# Designing a minibinder against a bacterial NUDIX hydrolase

A tryptophan on a helix is the most distinctive residue of this site on a bacterial NUDIX hydrolase. Charged residues share its helix, and nearby strands and loops offer a mix of hydrophobic and polar groups.

Target sequence: MSIRSAVLIEQSGVIPYRIQDGQIEVMLITSSASKRWVIPKGLIEPDMTPQDSAAKEAWEEAGLLGKVFPDLLGTYEYQKSGCTWLVGVFLLQVEAVLEIWPEASKRKRQWVSIPKSIKRVNEPELKLILADLPNRFW

Starting minibinder, 80 residues: QKSSISLETAILALDFMYREYLKNGKNKKLREIFIKEIKKNGPDLSFDPDEAWDEFDKWAKENGGKITYDAVAEIIEKLQ

Predicted starting complex, target first:
Amino acid sequence: MSIRSAVLIEQSGVIPYRIQDGQIEVMLITSSASKRWVIPKGLIEPDMTPQDSAAKEAWEEAGLLGKVFPDLLGTYEYQKSGCTWLVGVFLLQVEAVLEIWPEASKRKRQWVSIPKSIKRVNEPELKLILADLPNRFW
Amino acid sequence: QKSSISLETAILALDFMYREYLKNGKNKKLREIFIKEIKKNGPDLSFDPDEAWDEFDKWAKENGGKITYDAVAEIIEKLQ
């Protein structure tokens, strides 16, 4: 069985959000090499829940701390180096934005509106999850 | 600092930072950077994060140079 040649490995990530002047903003970051805009995400650590693992990625990659909601918002897939990765997506209510964090020199971060976030990310299912955010938590 | 940061977020923040500190060989400069950042932009704590850090060091020394999330949480709750 090598038709896809990929190993599907479970990852988790968060959509970080804040309410700014009555509007939802989400934070996207760049992938380190390609300048693609993504959410914070990574492999689920063996000793962590998917939610806590995604919270750790948000701190490491984006310098964000906050409350991760336990509900799975959805999943999306992305391709990297011939592999298909499945990402479980959670919501992070941002409580602090740090100025010093592990990957600050490797990544850009930017608050954007939901419509802009949909335009910037590549993955169809992630676009759908972003589009549904206003309906989930107000 | 914002006083609305939850206790759970404070525990996670200190756990994440202490683990990164351990991963980097207990770099003294990294400790100073993280403690300054917590005081400036992090959770509003009722205790001195330096004191928590000293307690983490004691626990890790007694436990093979590692620390668990539960130990971090327990220490922070005791310092409240």

Every structure and binding outcome here is computed, and none is measured.

In the starting model, the binder's first helix lays Phe16, Met17 and Glu20 against that tryptophan, Trp59, and Phe34 joins them from helix 2. Binder Ile5, Ser6, Thr9 and Ala13 meet the target's strands around Leu65, Gly66 and Glu95. Each trial makes replacements in the current lead, the best binder design so far, and is judged against it.

## Trial 1: Y69K

Does Y69K give a stronger predicted binder, a weaker one, or no change?

Result: A stronger predicted binder. Tyr69, in binder helix 4, has no lasting contact with the target, whereas lysine forms a salt bridge with target Asp52. A positive charge on a flexible side chain plausibly suits this acidic spot. Y69K is carried forward.

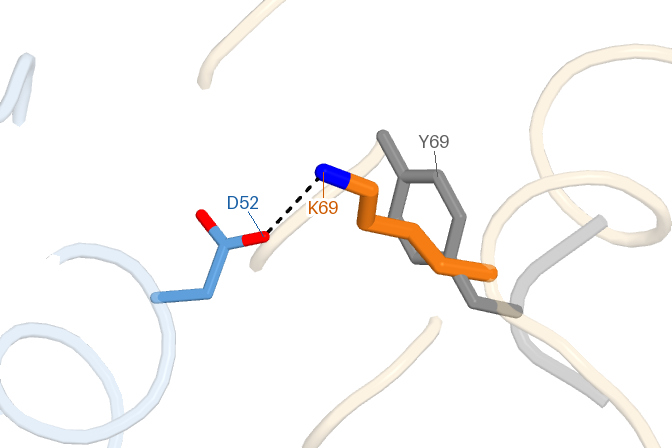
Y69K beside target Asp52, with the old side chain in gray, the new one in orange and target residues in blue. Only one of the repeated predictions is pictured each time, with dashes for its possible hydrogen bonds; the description keeps to bonds found in a majority of the models.

## Trial 2: T9Y and F16Y

How do T9Y and F16Y alter predicted recognition of the target?

Result: Predicted recognition worsens greatly. In helix 1, binder Thr9 fits against target Leu65, Gly66 and Glu95, hydrogen-bonding to Glu95 and the Gly66 backbone. Binder Phe16 rests on target Ala55, Lys56 and Trp59. With both tyrosines, the binder has no reliable placement, and this trial cannot divide the blame. Neither replacement is kept.

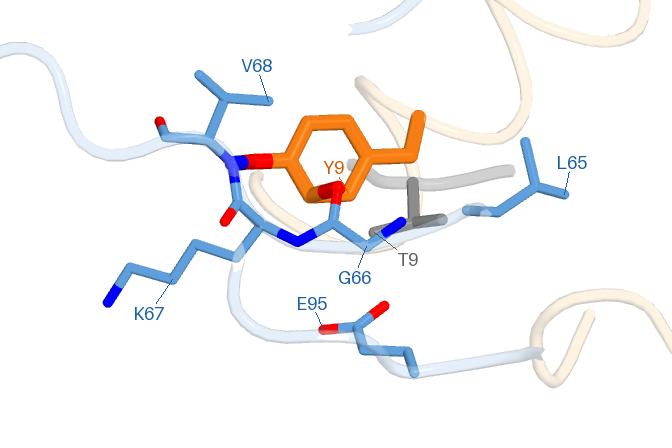
T9Y with target Leu65, Gly66, Lys67, Val68 and Glu95.

## Trial 3: E37L

Is the effect of E37L on modelled affinity enhancing, neutral or detrimental?

Result: Detrimental in the model. Glu37, in binder helix 2, leans on target Leu98, but leucine meets target Leu65 instead. Binder Phe34 loses target Trp59, while binder Arg19 gains a salt bridge to target Asp47 and packing with Met48 and Lys56. These gains apparently fail to offset the disturbance along helix 2, and Glu37 stays.

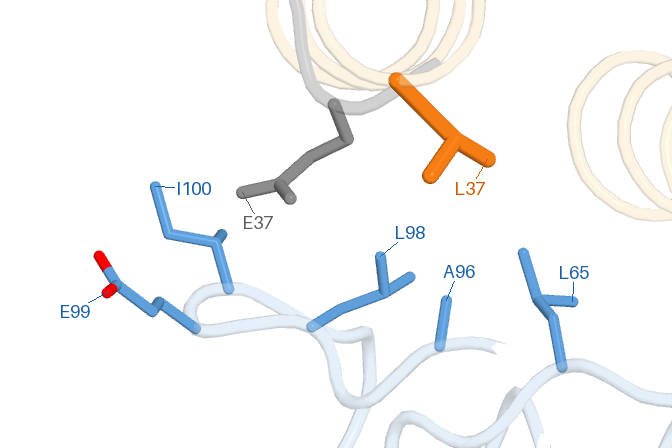
E37L with target Leu65, Ala96, Leu98, Glu99 and Ile100.

## Trial 4: T9F

Is the target expected to be bound less tightly after T9F?

Result: Yes, far less tightly, by prediction. Phenylalanine is much larger than binder Thr9 and lacks the hydroxyl for hydrogen bonds to target Gly66 and Glu95. Either difference could matter, but the modelled complex is too uncertain to show new contacts. The current lead stands.

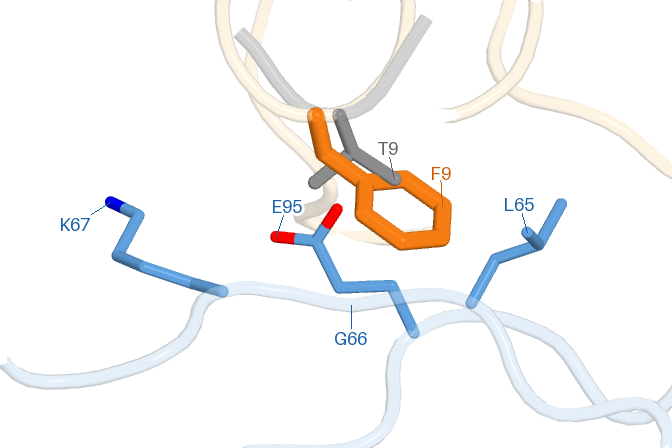
T9F laid onto the earlier design's pose, near target Leu65, Gly66, Lys67 and Glu95.

## Trial 5: F34Y

What is the predicted consequence of F34Y for target engagement?

Result: Probably little change in engagement. Binder Phe34 lies against target Trp59. Tyrosine instead hydrogen-bonds to Trp59 and the backbone of target Ile100 and touches target Leu98, while the binder shifts position. The new arrangement seems worth about as much as the old, and it is not adopted here.

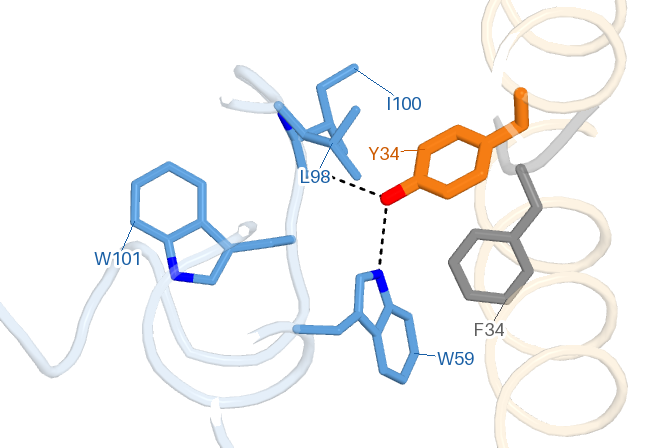
F34Y with target Trp59, Leu98, Ile100 and Trp101.

## Trial 6: T9H and F16Y

Do T9H and F16Y make the predicted binding stronger, weaker or no different?

Result: Predicted binding is much weaker. No dependable binding arrangement emerges. Histidine can form hydrogen bonds, but its ring may fit poorly where binder Thr9 meets target Gly66 and Glu95. The hydroxyl added at binder position 16 could also contribute. Both replacements are dropped.

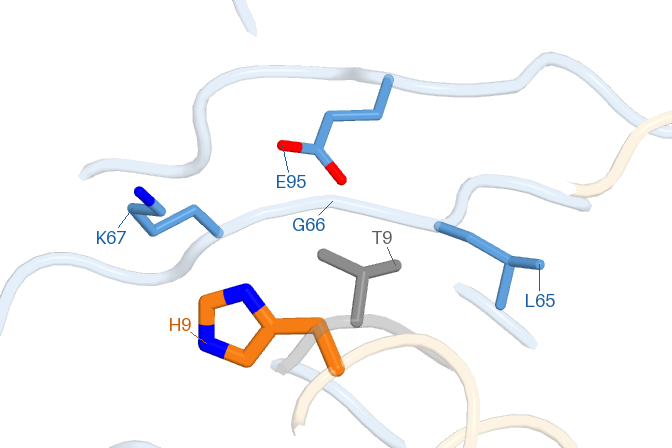
T9H laid onto the earlier design's pose, near target Leu65, Gly66, Lys67 and Glu95.

## Trial 7: F34Y and K61E

How do F34Y and K61E change the way the modelled binder recognises the target?

Result: Predicted recognition improves. This time binder Tyr34 rests against target Trp59, as phenylalanine does. Position 61, in binder helix 3, makes no stable target contact as either lysine or glutamate. Elsewhere, binder Leu12 gains packing with target Asp52, and binder Arg19 forms a salt bridge with target Asp47.

Because F34Y alone is about neutral, K61E appears to contribute, either by itself or together with the tyrosine. The contacts do not show how. Both replacements enter the current lead.

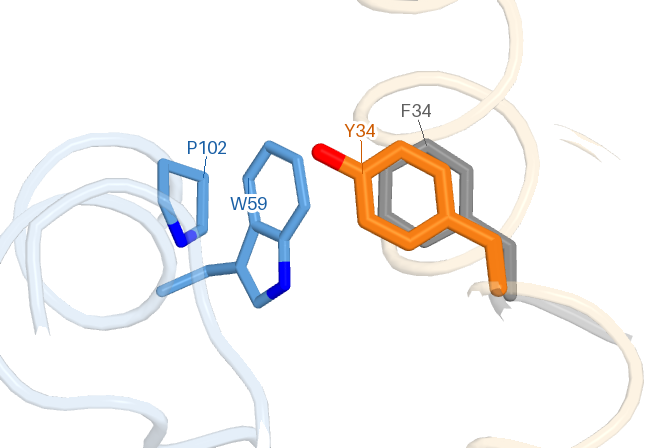
F34Y with target Trp59 and Pro102.

## Trial 8: F16P

Is F16P enhancing, neutral or detrimental for computed affinity?

Result: Strongly detrimental, as computed. Binder Phe16 spans target Met48, Ala55, Lys56 and Trp59, while proline reaches only the last two. Binder Thr9 and Ala13 also lose their packing on the target strand. Proline lacks the backbone NH that a helix uses for hydrogen bonding, so distortion of helix 1 may explain these wider losses. Phe16 stays.

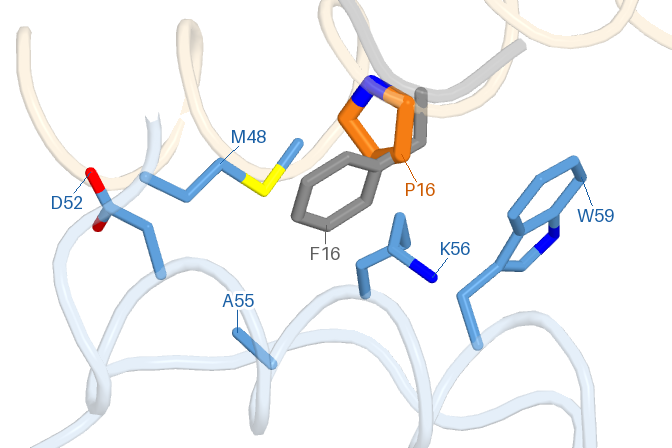
F16P with target Met48, Asp52, Ala55, Lys56 and Trp59.

## Trial 9: A13W

Does the model expect a looser hold on the target after A13W?

Result: Yes, it expects a far looser hold. Ala13, in binder helix 1, sets its methyl group against target Leu65. With tryptophan, the binder cannot be placed with confidence, which suggests too little room for a double ring. The replacement is discarded.

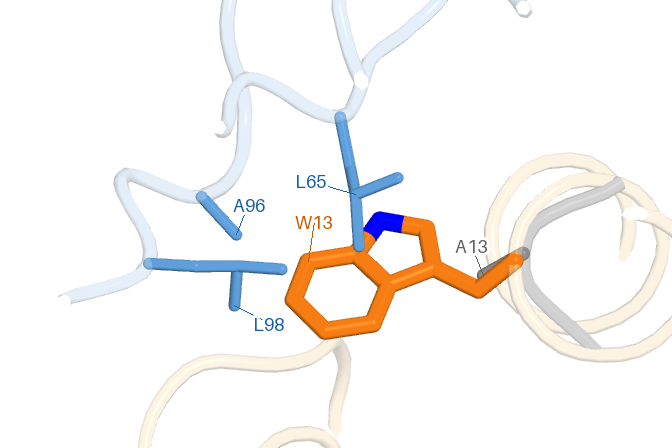
A13W laid onto the earlier design's pose, near target Leu65, Ala96 and Leu98.

## Trial 10: R19K and K69Y

What do you predict for target engagement after R19K and K69Y?

Result: Probably much weaker engagement. Arg19, in binder helix 1, pairs with target Asp47 and lies against Met48, while binder Lys69 pairs with target Asp52. Neither new residue keeps a steady contact. Binder Leu12 and Phe16 also lose target Asp52 and Met48, respectively, and binder Lys23 approaches the like-charged target Lys56.

Lysine preserves the charge at position 19 but lacks arginine's reach and broad hydrogen-bonding tip. Losing both salt bridges is a plausible cause, though their effects are not separated here. The current lead is unchanged.

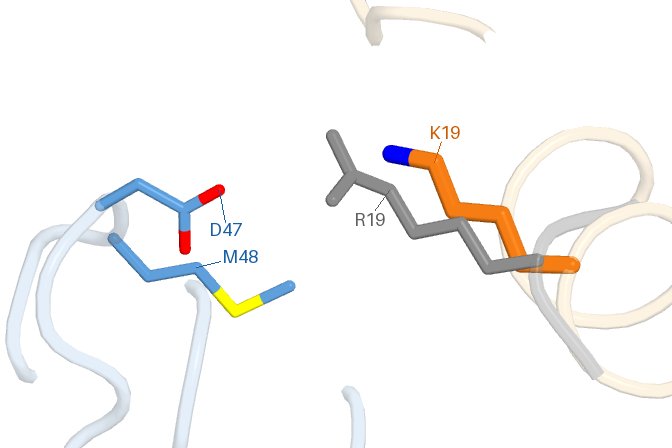
R19K with target Asp47 and Met48.

## Trial 11: T9Y

Where does T9Y alone belong: stronger predicted binder, weaker, or no change?

Result: A much weaker predicted binder. Tyrosine touches target Leu65, Glu95 and Ala96 but makes neither of threonine's hydrogen bonds. Contacts with target Asp47, Met48 and Asp52 also vanish, so the bulky ring may unsettle helix 1. T9Y is thus damaging even without F16Y, and it is not kept.

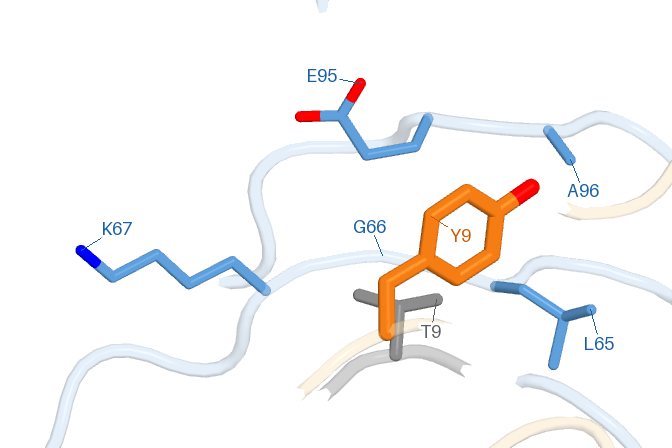
T9Y with target Leu65, Gly66, Lys67, Glu95 and Ala96.

## Trial 12: T9N

How does T9N affect predicted recognition?

Result: Predicted recognition worsens sharply. Asparagine keeps the packing with target Gly66 and the hydrogen bond to Glu95, but loses Leu65 and the bond to the Gly66 backbone. Binder Leu12 also leaves target Asp52. New contacts from binder Glu20 to target Pro102 and binder Lys40 to target Glu99 do not compensate. Being small and polar seems insufficient without threonine's particular shape, and Thr9 stays.

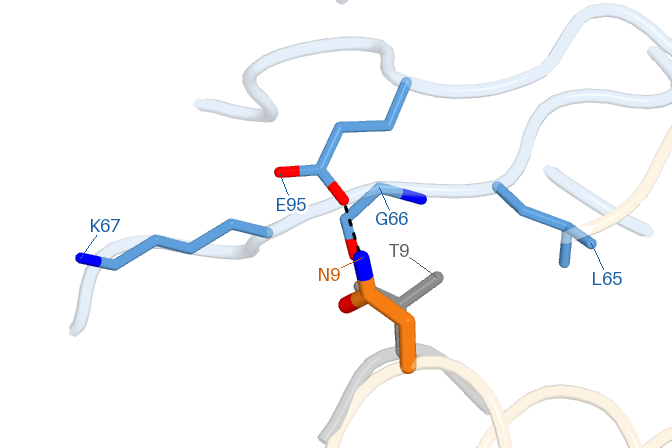
T9N with target Leu65, Gly66, Lys67 and Glu95.

## Trial 13: P43L

Would you class P43L as enhancing, neutral or detrimental for predicted affinity?

Result: Highly detrimental in the prediction. Pro43, in the binder loop after helix 2, only grazes target Leu65 and Ala96. Leucine packs against Leu65, but helix 1 loses contacts with target Asp47, Met48 and Asp52. Proline's rigidity may help position the binder, or leucine's bulk may displace it. Pro43 is retained.

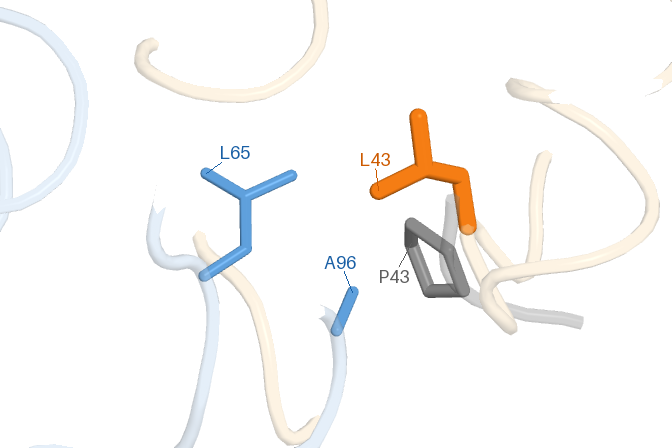
P43L with target Leu65 and Ala96.

## Trial 14: G42A

Is the target predicted to be bound less tightly after G42A?

Result: No, the prediction is for tighter binding. Gly42, in the same binder loop, brushes target Ala96 and Leu98, and alanine has no persistent target contact. Elsewhere, target Glu95 gains a hydrogen bond from binder Ser6 and packing from Thr9, while binder Glu37 gives up its hold on target Leu98 and Glu99. The benefit looks indirect, perhaps because alanine restricts a flexible loop. G42A joins the current lead.

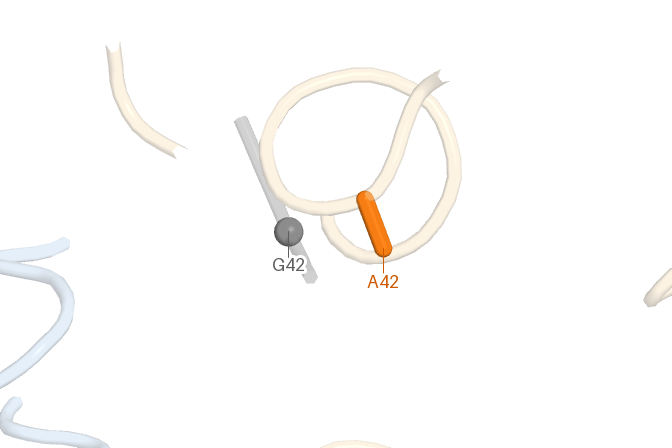
G42A, with the old binder laid onto the new pose and no target residue close enough to draw.

## Trial 15: F16L and E37T

What consequence do you predict for engagement with F16L and E37T?

Result: Probably about the same engagement. Binder Leu16 keeps target Met48, Lys56 and Trp59 but loses Ala55. Binder Thr37 settles against target Leu98, which glutamate now only skims. An aromatic ring seems dispensable at position 16 in this pairing, although opposing effects could cancel. Neither replacement is carried forward.

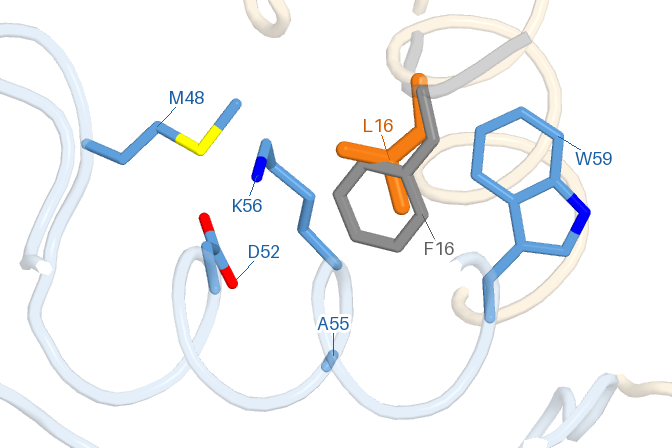
F16L with target Met48, Asp52, Ala55, Lys56 and Trp59.

## Trial 16: E20L

Does E20L sort as a stronger predicted binder, a weaker one, or no change?

Result: Essentially no predicted change. Binder Glu20 rests on target Trp59, near the like charge of Glu60. Leucine keeps Trp59, removes that charge pairing and adds target Pro102. The contacts do not explain why these apparent gains bring no benefit. Glu20 remains.

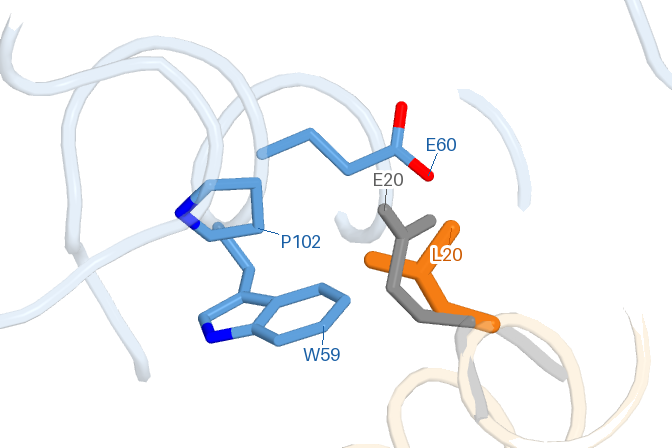
E20L with target Trp59, Glu60 and Pro102.

## Trial 17: E20Y and I33L

How do E20Y and I33L alter recognition in the model?

Result: Modelled recognition is about unchanged. Binder Tyr20, like leucine there, touches target Trp59 and Pro102. In binder helix 2, Leu33 makes fuller contact with target Ile100 than isoleucine does. Extra packing on this target loop again seems to add little, and the current lead stands.

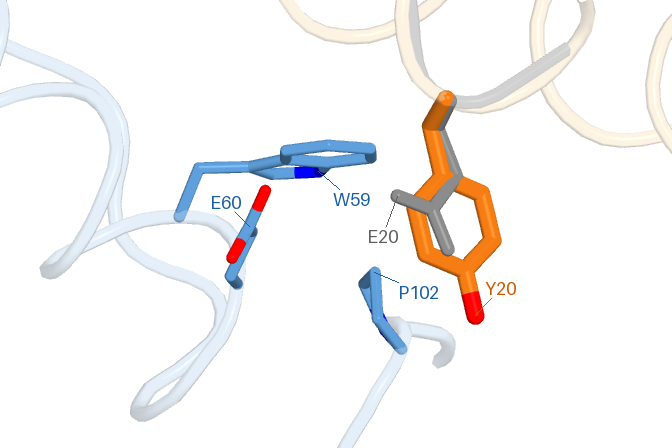
E20Y with target Trp59, Glu60 and Pro102.

## Trial 18: K69Y

Is K69Y alone enhancing, neutral or detrimental for expected affinity?

Result: About neutral, by prediction. Binder position 69 loses its salt bridge to target Asp52, and tyrosine supplies no lasting contact. Since lysine helps in trial 1, its value seems to depend on the rest of the design. This also points toward R19K as a cause of the loss in trial 10, although that design lacks G42A. Lys69 is kept.

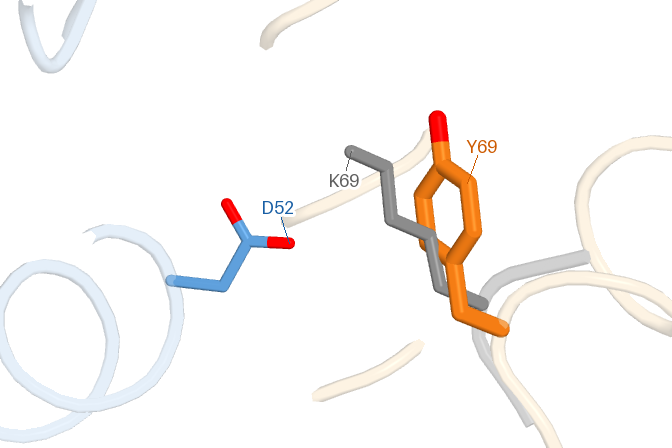
K69Y with target Asp52.

## Trial 19: S6N

Should we expect the target to be bound less tightly after S6N?

Result: Yes, far weaker binding is predicted. Ser6, in the binder loop before helix 1, hydrogen-bonds to target Glu95 through both backbone and side chain. Asparagine keeps neither bond, the binder moves, and its Thr9 stops packing against Glu95. Serine's short hydroxyl-bearing side chain probably fits where a longer amide cannot. Ser6 stays.

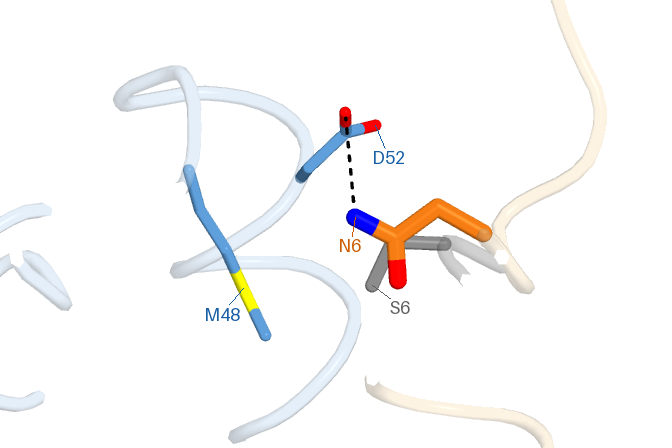
S6N, with the old binder laid onto the new pose and target Met48 and Asp52 drawn.

## The final design

The best design overall comes from trial 14 and carries F34Y, G42A, K61E and Y69K. It is predicted to bind far better than the start, and its interface is modelled with confidence.

Final sequence: QKSSISLETAILALDFMYREYLKNGKNKKLREIYIKEIKKNAPDLSFDPDEAWDEFDKWAEENGGKITKDAVAEIIEKLQ

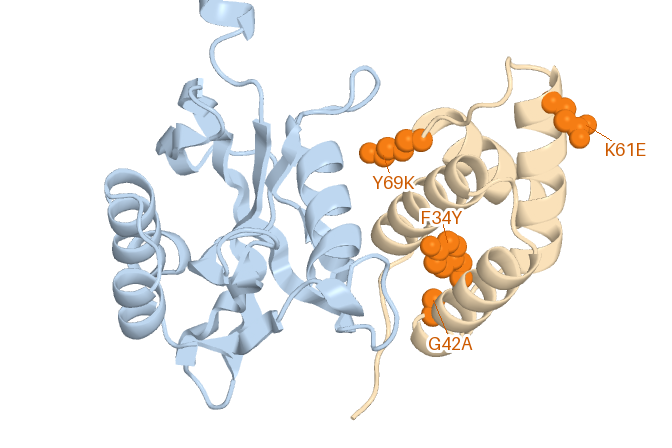
The final complex, with the target pale blue, the binder pale orange and side chains that differ from the start as orange spheres.

## What this target wants from a binder

At the target's strands, the predictions favor small, precisely fitted side chains: binder Ser6 bonded to target Glu95, binder Thr9 bonded to Glu95 and the Gly66 backbone, and binder Ala13 against target Leu65.

Around target Trp59, they favor hydrophobic packing, supplied by binder Phe16, Met17 and an aromatic residue at 34. Leucine is tolerated at 16 alongside E37T, and position 20 accepts varied side chains. Target Asp47 and Asp52 suit positive partners, binder Arg19 and Lys69, though the lysine appears dispensable in the final design. The predictions also favor Ala42 and Pro43 in the binder's loop, and Glu61 together with Tyr34.

They argue against rings at binder position 9, asparagine at 6 or 9, tryptophan at 13, proline at 16, leucine at 37 or 43, and giving up both salt bridges at once.